Researcher: The target is the IrrE N-terminal-like domain-containing protein from Bifidobacterium, possibly just one domain of it.

Target sequence: MIPITPGMSYERMSDTALAANPQLTIELAILPGDIAGVCCPSLDTILIDQRQTDTRKRCALAHELVHYRHGDDTTSGWAGAKAEHRCRRQTALLLVNPAEYAIAEAMYDGDVYRIAAELDVTTQIIHDWQHILREATAQTEQFV

Starting nanobody: EVQLVESGGGLVQAGGSLRLSCVASGIILDGYENAWYRQPPGNERDWVATILFDVSKYADSVKGRFTVSRDNAKNTLYLQMNSLEPEDTATYYCWDKENDIWGQGTLVTVSS

Folding the sequences together gives this model.
């Protein structure tokens, strides 16, 4: 279980994860290109690119914590399409409070950039959340 | 053709120092995970040190005594070993994670 909540800062999320996983290390580093984070489970290590905003760091850390729970190694490349899709879904579920999303969605008339800013997440998290909602809606529609 | 070749092993007295080299050909060691492992006589291969991007990690038994580094110009991974103990006696191997290749090893013997 990943003991994080939508309102946690990067630092609180890091502290909470370290308390729950005594062997884990979480370090800031300069990562090549546009890599936001990496997970190396064999070394019990998560690296987060230090040149990111606090919002981007907290989203990246949540994403790498999901990989860590599943034992996914992203240091030699990507973990695979299924693993990354699973990780994006679970990260959105961790970082988005459904009630707060509904309020922000109504307030900003679906503007993803303003919703993301309101919820202190990246637009990718909002896109992933919206995809989850579309799947849930399709599953509950009645046949006519 | 891809290979890793270790060198720099030998006999050294306890308390001494050695620097191991691992030269890569056919691949570039830059920017990814590379590691040193060792196999003591009659035992399994143990992790020693890893360089992961710009971060280095060490087994508890070697922390403060060993330093891993890379020289991009020479495409070479190094292990600087200081304050050597008889328990450090082993064949040392370098490993490149991306290609999953190992060197042939270099023997280090630490006498008391």
């Amino acid at each position: 279980m990943i003991p994080i909540t939508p309102g946690m800062s990067y630092e609180r999320m890091s502290d909470t994860a370290l308390a729950a996983n005594p062997q884990l290390t979480i370090e800031l580093a300069i990562l090549p290109g546009d890599i936001a984070g990496v997970c190396c489970p064999s070394l019990d290590t998560i690296l987060i690119d230090q040149r990111q905003t606090d919002t981007r760091k907290r989203c990246a850390l949540a994403h790498e914590l999901v990989h860590y729970r599943h034992g996914d190694d992203t240091t030699s490349g990507w973990a695979g399409a299924k693993a990354e899709h699973r990780c994006r879904r679970q990260t959105a579920l961790l970082l988005v409070n459904p009630a707060e999303y509904a309020i922000a969605e109504a307030m900003y008339d679906g503007d993803v950039y303003r919703i993301a800013a309101e919820l202190d997440v990246t637009t990718q998290i909002i896109h992933d959340w919206q995809h989850i909602l579309r799947e849930a809606t399709a599953q509950t529609e009645q046949f006519v | 053709e891809v290979q890793l070749v270790e060198s720099g092993g030998g006999l050294v007295q306890a308390g001494g120092s050695l620097r191991l080299s691992c030269v890569a050909s056919g691949i570039i060691l830059d920017g990814y995970e590379n590691a040193w492992y060792r196999q003591p006589p009659g035992n399994e291969r143990d992790w020693v040190a890893t360089i992961l991007f710009d971060v280095s990690k060490y087994a508890d038994s070697v922390k403060g005594r060993f330093t891993v580094s890379r020289d991009n110009a020479k495409n070479t991974l190094y292990l600087q070993m200081n304050s050597l103990e008889p328990e450090d006696t082993a064949t040392y191997y370098c490993w490149d994670k991306e290609n999953d290749i190992w060197g042939q090893g270099t023997l280090v013997t630490v006498s008391s």

Modeller: All structures and binding outcomes here are computed predictions, not measurements.

Researcher: Numbering each chain sequentially, the first round is D54→R in the nanobody's CDR2. The aspartate rests against target A29. What happens?

Modeller: Predicted binding is weaker. The variant has no reliable placement on the target, so there are no new contacts to read. A long, positive side chain may be hard to accommodate in this version of the loop.

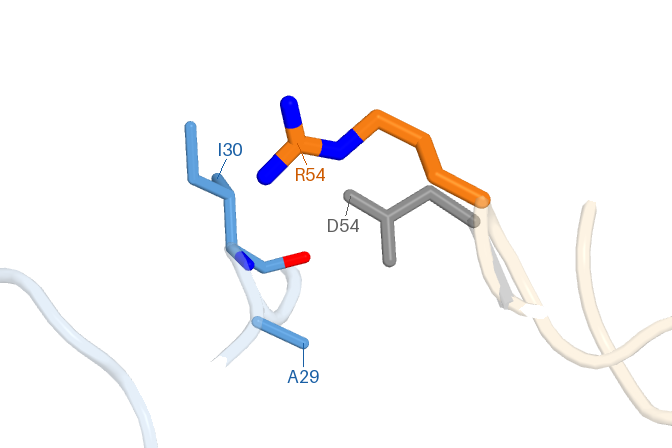
D54→R overlaid on the starting pose near A29 and I30, with the old side chain gray, the new one orange and target residues blue. Here and below, any dashes link polar atoms that lie close in one sampled model; only those that persist from model to model count as bonds in the text.

Researcher: What about E33→I in CDR1? That glutamate sits near target D73, which is also negative.

Modeller: It is predicted to be tolerated, with no real gain. The isoleucine lies against target T75, and binder L52 picks up target T45. Removing the like charge achieves little, so the repulsion is probably minor. The starting design remains the template, the best so far on which each round builds.

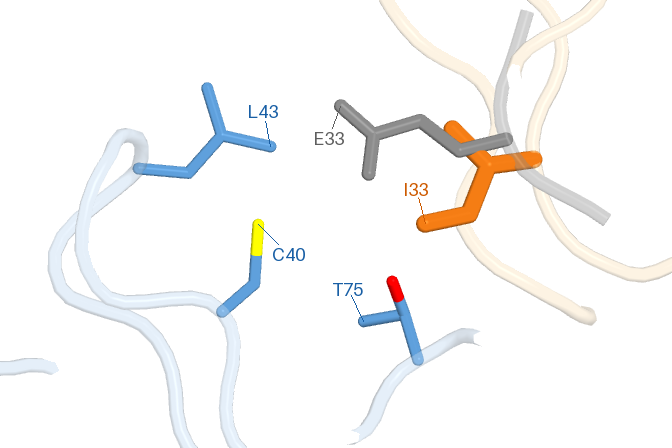
E33→I beside target C40, L43 and T75.

Researcher: Next is D54→R/S56→T, both in CDR2. D54 touches target A29, and S56 has no consistent partner.

Modeller: The pair is predicted to be damaging, and its position on the target is uncertain. Threonine at 56 evidently fails to offset the arginine.

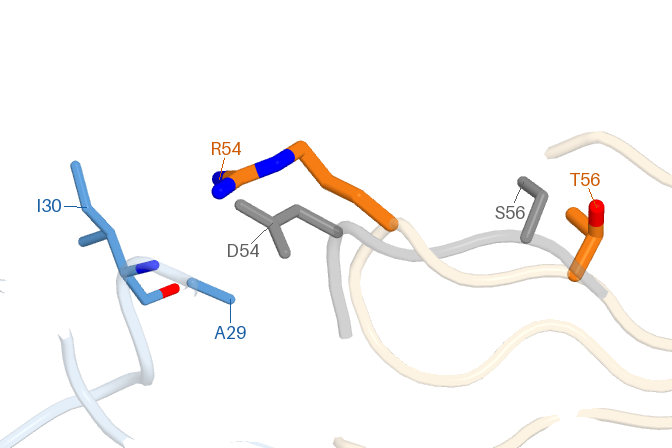
D54→R/S56→T near target A29 and I30.

Researcher: And Y32→H/L52→S? Y32 in CDR1 grazes target T75, while L52 in CDR2 packs against target L47 and T75.

Modeller: Predicted binding is weaker, with no dependable pose. Serine would give up the leucine's hydrophobic contact, though the histidine could also be responsible.

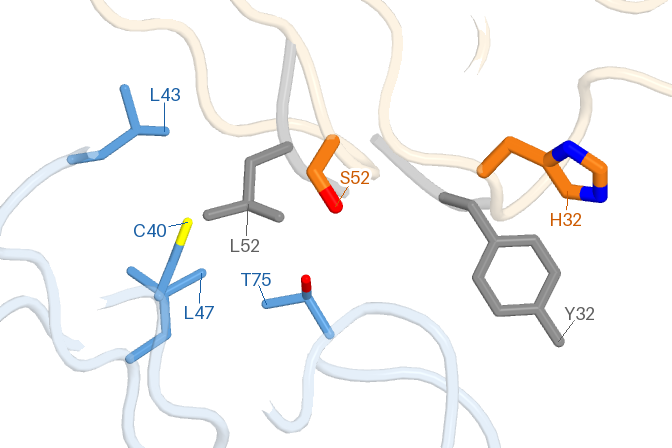
Y32→H/L52→S overlaid on the template's pose near target C40, L43, L47 and T75.

Researcher: E33→Q takes away the charge near target D73 but keeps the side chain's shape. How does it fare?

Modeller: Predicted binding is essentially unchanged, and the template stays. The glutamine only brushes target C40, L43 and T75. As with isoleucine, the charge seems to matter little in this pose.

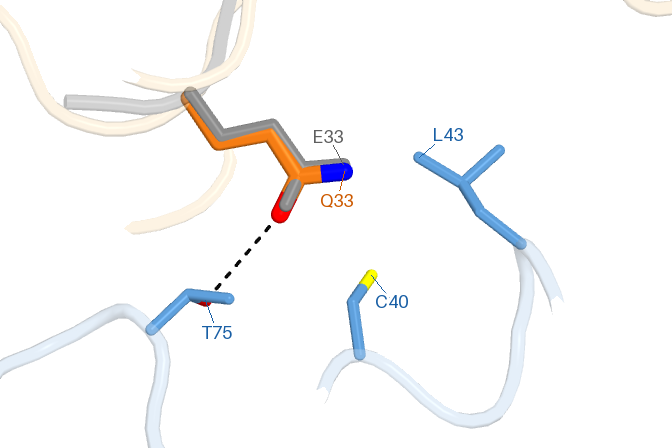
E33→Q beside target C40, L43 and T75.

Researcher: T50→Y/L52→Y puts two aromatic rings into CDR2. T50 touches target L43, in a helix, and L52 touches target L47 and T75.

Modeller: Together they are predicted to be damaging. No convincing complex emerges. Two tyrosines may be too bulky here, although their effects can't be separated.

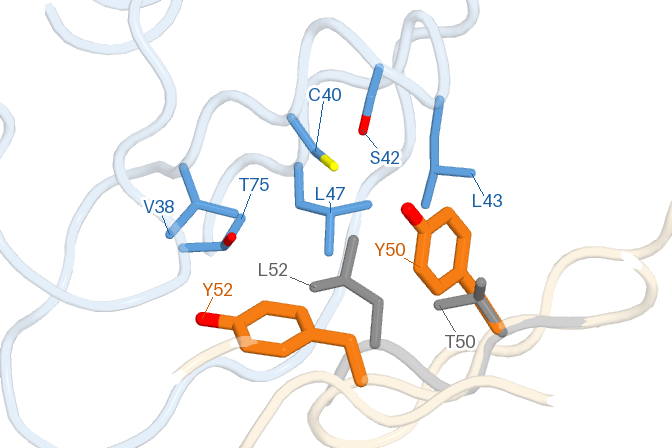
T50→Y/L52→Y overlaid on the template's pose near target C40, L43, L47 and T75.

Researcher: Then F53→P/E98→D. F53 in CDR2 covers target L31, P32 and V38, and E98 in CDR3 just reaches target S76.

Modeller: This gives weaker predicted binding and no trustworthy pose. Proline removes a ring from a hydrophobic patch and constrains the backbone, which makes it the likelier cause, but the aspartate is not cleared.

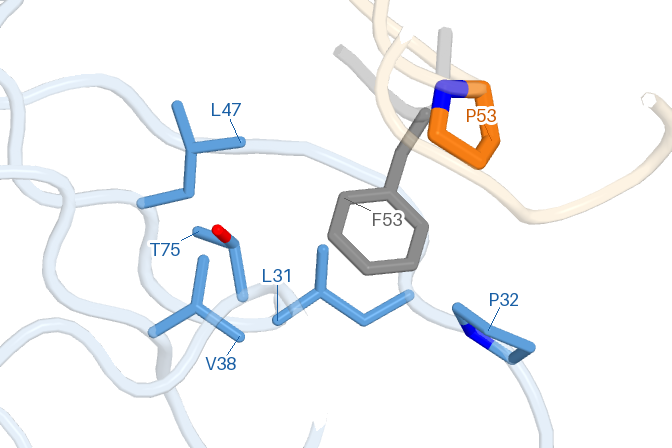
F53→P overlaid on the template's pose near target L31, P32 and V38.

Researcher: What of F53→I/K57→D? F53 lies on that same patch. K57, also in CDR2, hydrogen-bonds to target T25, forms a salt bridge with E27 and leans on T45.

Modeller: The combination is predicted to be damaging, and the nanobody's placement is unresolved. Aspartate would bring a negative charge toward target E27, while isoleucine offers less surface than phenylalanine. Either could account for it.

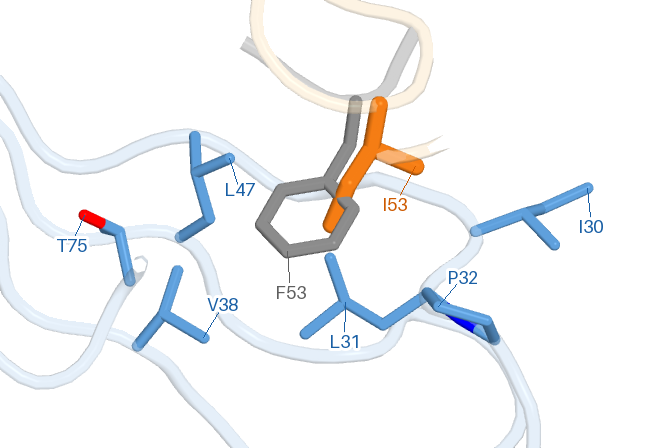
F53→I overlaid on the template's pose near target L31, P32, V38 and L47.

Researcher: L52→I/D54→S alters the leucine on target L47 and T75, and the aspartate on target A29. What is the prediction?

Modeller: Predicted binding is weaker, again without a reliable pose. Isoleucine is just as hydrophobic as leucine but branches nearer the backbone, so shape may matter at 52. The serine could equally contribute.

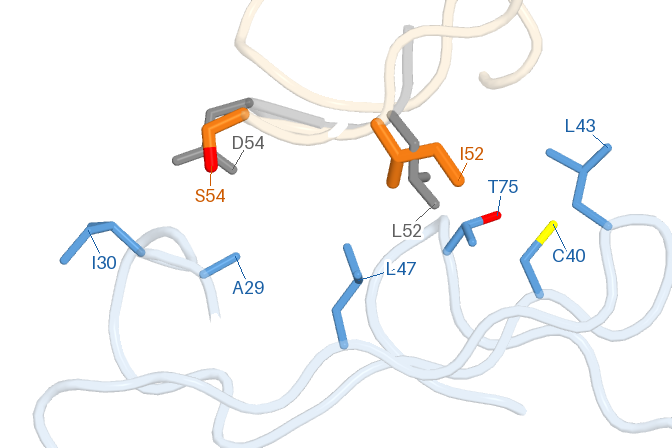
L52→I/D54→S near target A29, L43, L47 and T75.

Researcher: How about F53→E/V55→Y in CDR2? F53 contacts target L31, P32 and V38, and V55 contacts target L47.

Modeller: These changes are predicted to be damaging, leaving no clear binding arrangement. A carboxylate is a poor match for a hydrophobic patch, and tyrosine may crowd the valine's space.

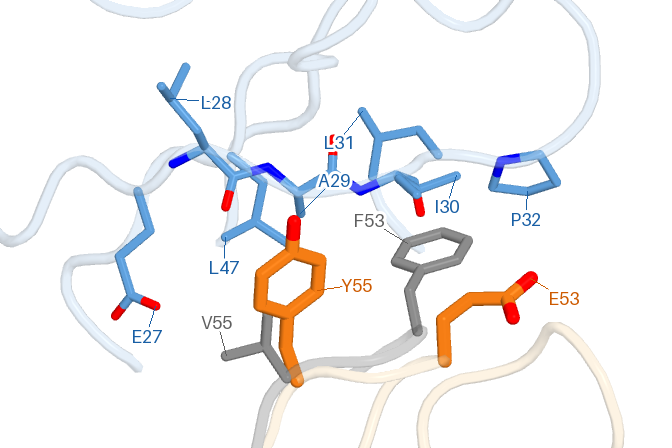
F53→E/V55→Y overlaid on the template's pose near target E27, L31, P32 and L47.

Researcher: Now T50→S/D54→R. T50 sits against target L43, and D54 against target A29.

Modeller: Predicted binding is stronger, and this becomes the template. S50 still touches target L43, while R54 forms a salt bridge with target E27 and a hydrogen bond to the backbone of L28. The contacts around them shift. Binder E33 and L52 reach target L43, and L52 also reaches T45. Meanwhile F53 leaves target V38, V55 leaves target L47, and K57 gives up its salt bridge to E27.

Arginine alone was predicted to be damaging, so serine makes the difference in this background. Perhaps dropping threonine's methyl group lets the nanobody settle differently around target L43, bringing the arginine to E27. We have no result for serine alone.

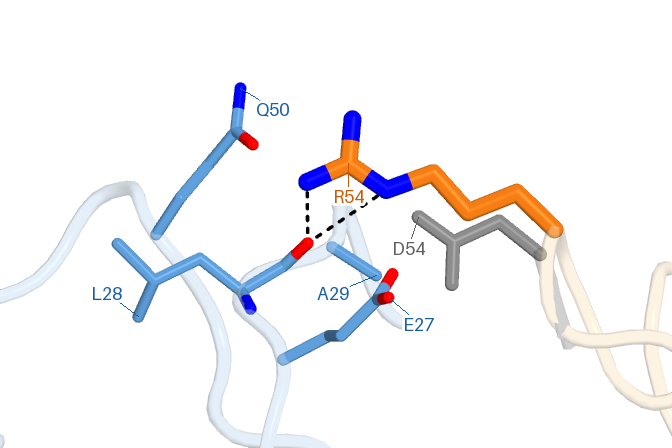
D54→R near target E27, L28 and A29, with the earlier binder overlaid on the new pose.

Researcher: On that template, Y32 packs against target T75. What does Y32→V do?

Modeller: It is predicted to be damaging. Valine scarcely reaches target T75. Framework residue W47 gains contact with target L43, but R54 loses its bonds to target E27 and L28, and V55 comes off target T25. A larger side chain at 32 may help steady the whole interface.

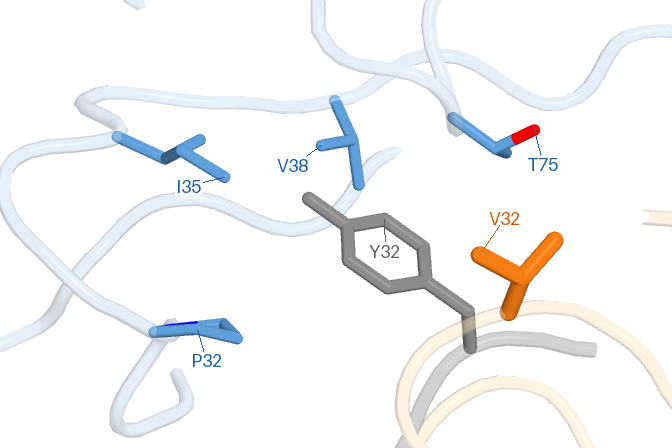
Y32→V near target P32, I35, V38 and T75.

Researcher: And E33→M, now that the glutamate lies against target L43?

Modeller: Predicted binding is much weaker, and no credible pose remains. The contacts don't explain why. Isoleucine and glutamine were tolerated on the earlier template, so the cause could be methionine itself or the altered surroundings.

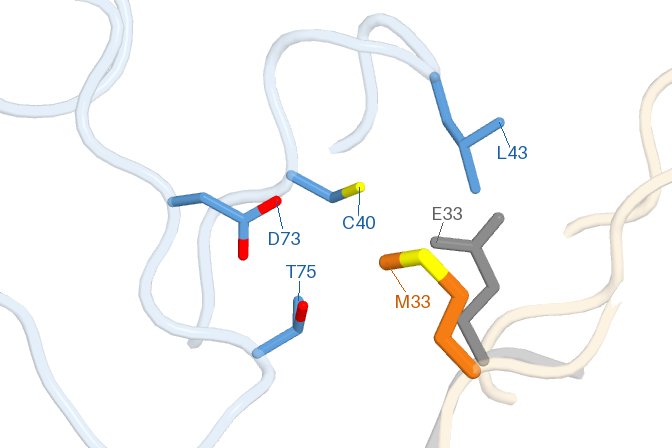
E33→M overlaid on the template's pose near target C40, L43, D73 and T75.

Researcher: K97→T is in CDR3. The lysine forms a salt bridge with target D73 and a hydrogen bond with T75.

Modeller: That change is predicted to be severely damaging, with no well-defined complex. Threonine is short and uncharged, so it probably cannot replace the lysine's hold on this target loop. As a lone change, it points directly to the importance of position 97.

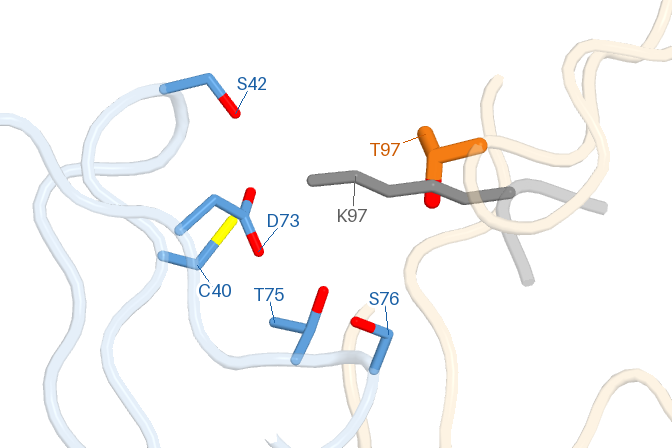
K97→T near target D73, T75 and S76.

Researcher: What about Y32→W, replacing the tyrosine that rests on target T75?

Modeller: Tryptophan is predicted to be advantageous and is carried forward. It keeps target T75 and extends over target P32, I35 and V38, although binder L52 loses target T45. The broad ring probably covers hydrophobic surface that tyrosine left open, which also fits the result with the smaller valine.

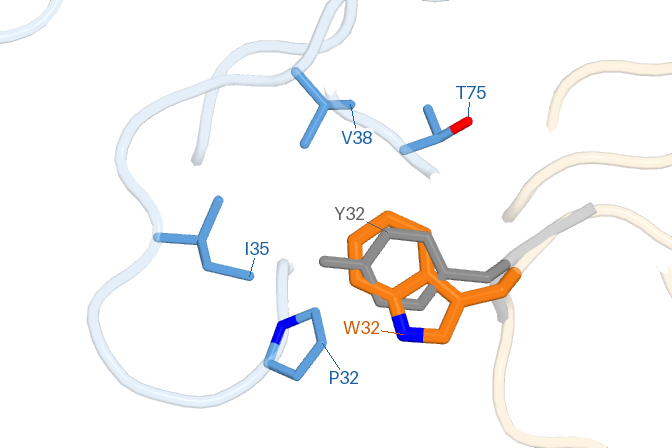
Y32→W near target P32, I35, V38 and T75.

Researcher: G31→E/E98→Q changes a residue in CDR1 and another in CDR3. Neither has a steady target contact in this template.

Modeller: Predicted binding is stronger, and both changes join the template. Neither new residue makes a consistent contact either, so the gain has no explanation at the interface. Loop shape or charge distribution might be involved, and neither change can be credited alone.

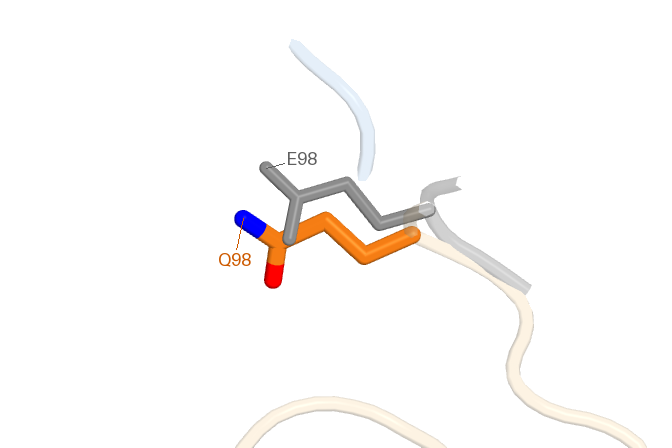
E98→Q, with no target residue close enough to be drawn.

Researcher: Next, R54→T/K57→R. R54 now only skims target E27 and L28. K57 hydrogen-bonds to target T25 and the backbones of Q23 and L43, and also packs against L43.

Modeller: The pair is predicted to be strongly damaging. Yet T54 hydrogen-bonds to target E27, and R57 keeps the lysine's partners while adding packing and a backbone hydrogen bond with target D44. Binder V55 loses target T25, but that hardly explains so large a drop. Extra contacts do not guarantee a better prediction, and the template stays.

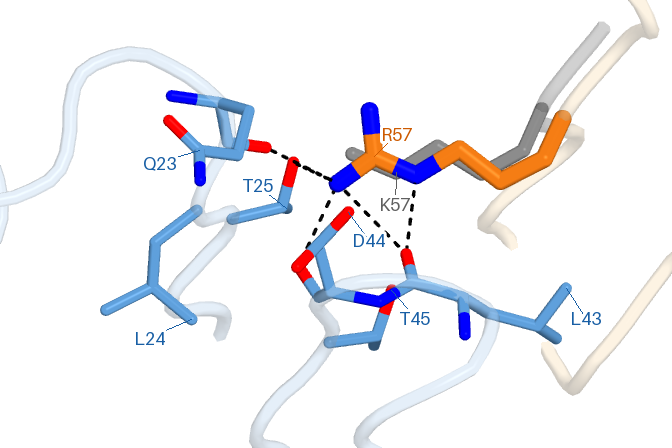
K57→R near target Q23, T25, L43 and D44.

Researcher: Which design is best overall?

Modeller: The one carrying G31→E/Y32→W/T50→S/D54→R/E98→Q. Its predicted binding is far stronger than the starting design's, and its interface is modelled with confidence.

Final nanobody: EVQLVESGGGLVQAGGSLRLSCVASGIILDEWENAWYRQPPGNERDWVASILFRVSKYADSVKGRFTVSRDNAKNTLYLQMNSLEPEDTATYYCWDKQNDIWGQGTLVTVSS

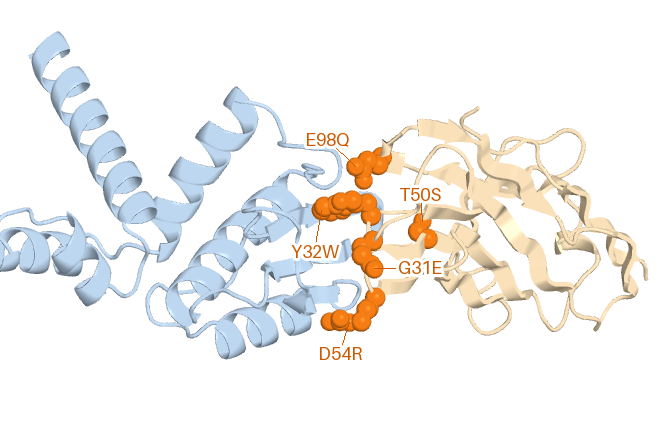
The final complex, with the target pale blue, the binder pale orange and side chains that differ from the start shown as orange spheres.

Researcher: What does this target want from a binder?

Modeller: The predictions favor a hydrophobic centre with a lysine on either side. A large aromatic at binder position 32, tryptophan being the best tried, covers target P32, I35, V38 and T75. L52 packs against target C40, L43 and L47, F53 against L31 and L47, and V55 against T25, E27 and T45. Binder E33, W47 and the small S50 also gather around target L43.

K97 supplies the long, positive side chain that pairs with target D73 and bonds to T75, while K57 hydrogen-bonds to target T25 and the backbone of Q23 and L43. Arginine at 54 is favored only alongside serine at 50, and its own contacts are faint in the final model. E31 and Q98 are favored as a pair, for unclear reasons.

The predictions argue against shrinking position 32, putting methionine at 33 or replacing K97 with a short, neutral residue. Every variant that changed L52, F53, V55 or K57 also had weaker predicted binding, though always with a second change, so keeping them is the cautious choice.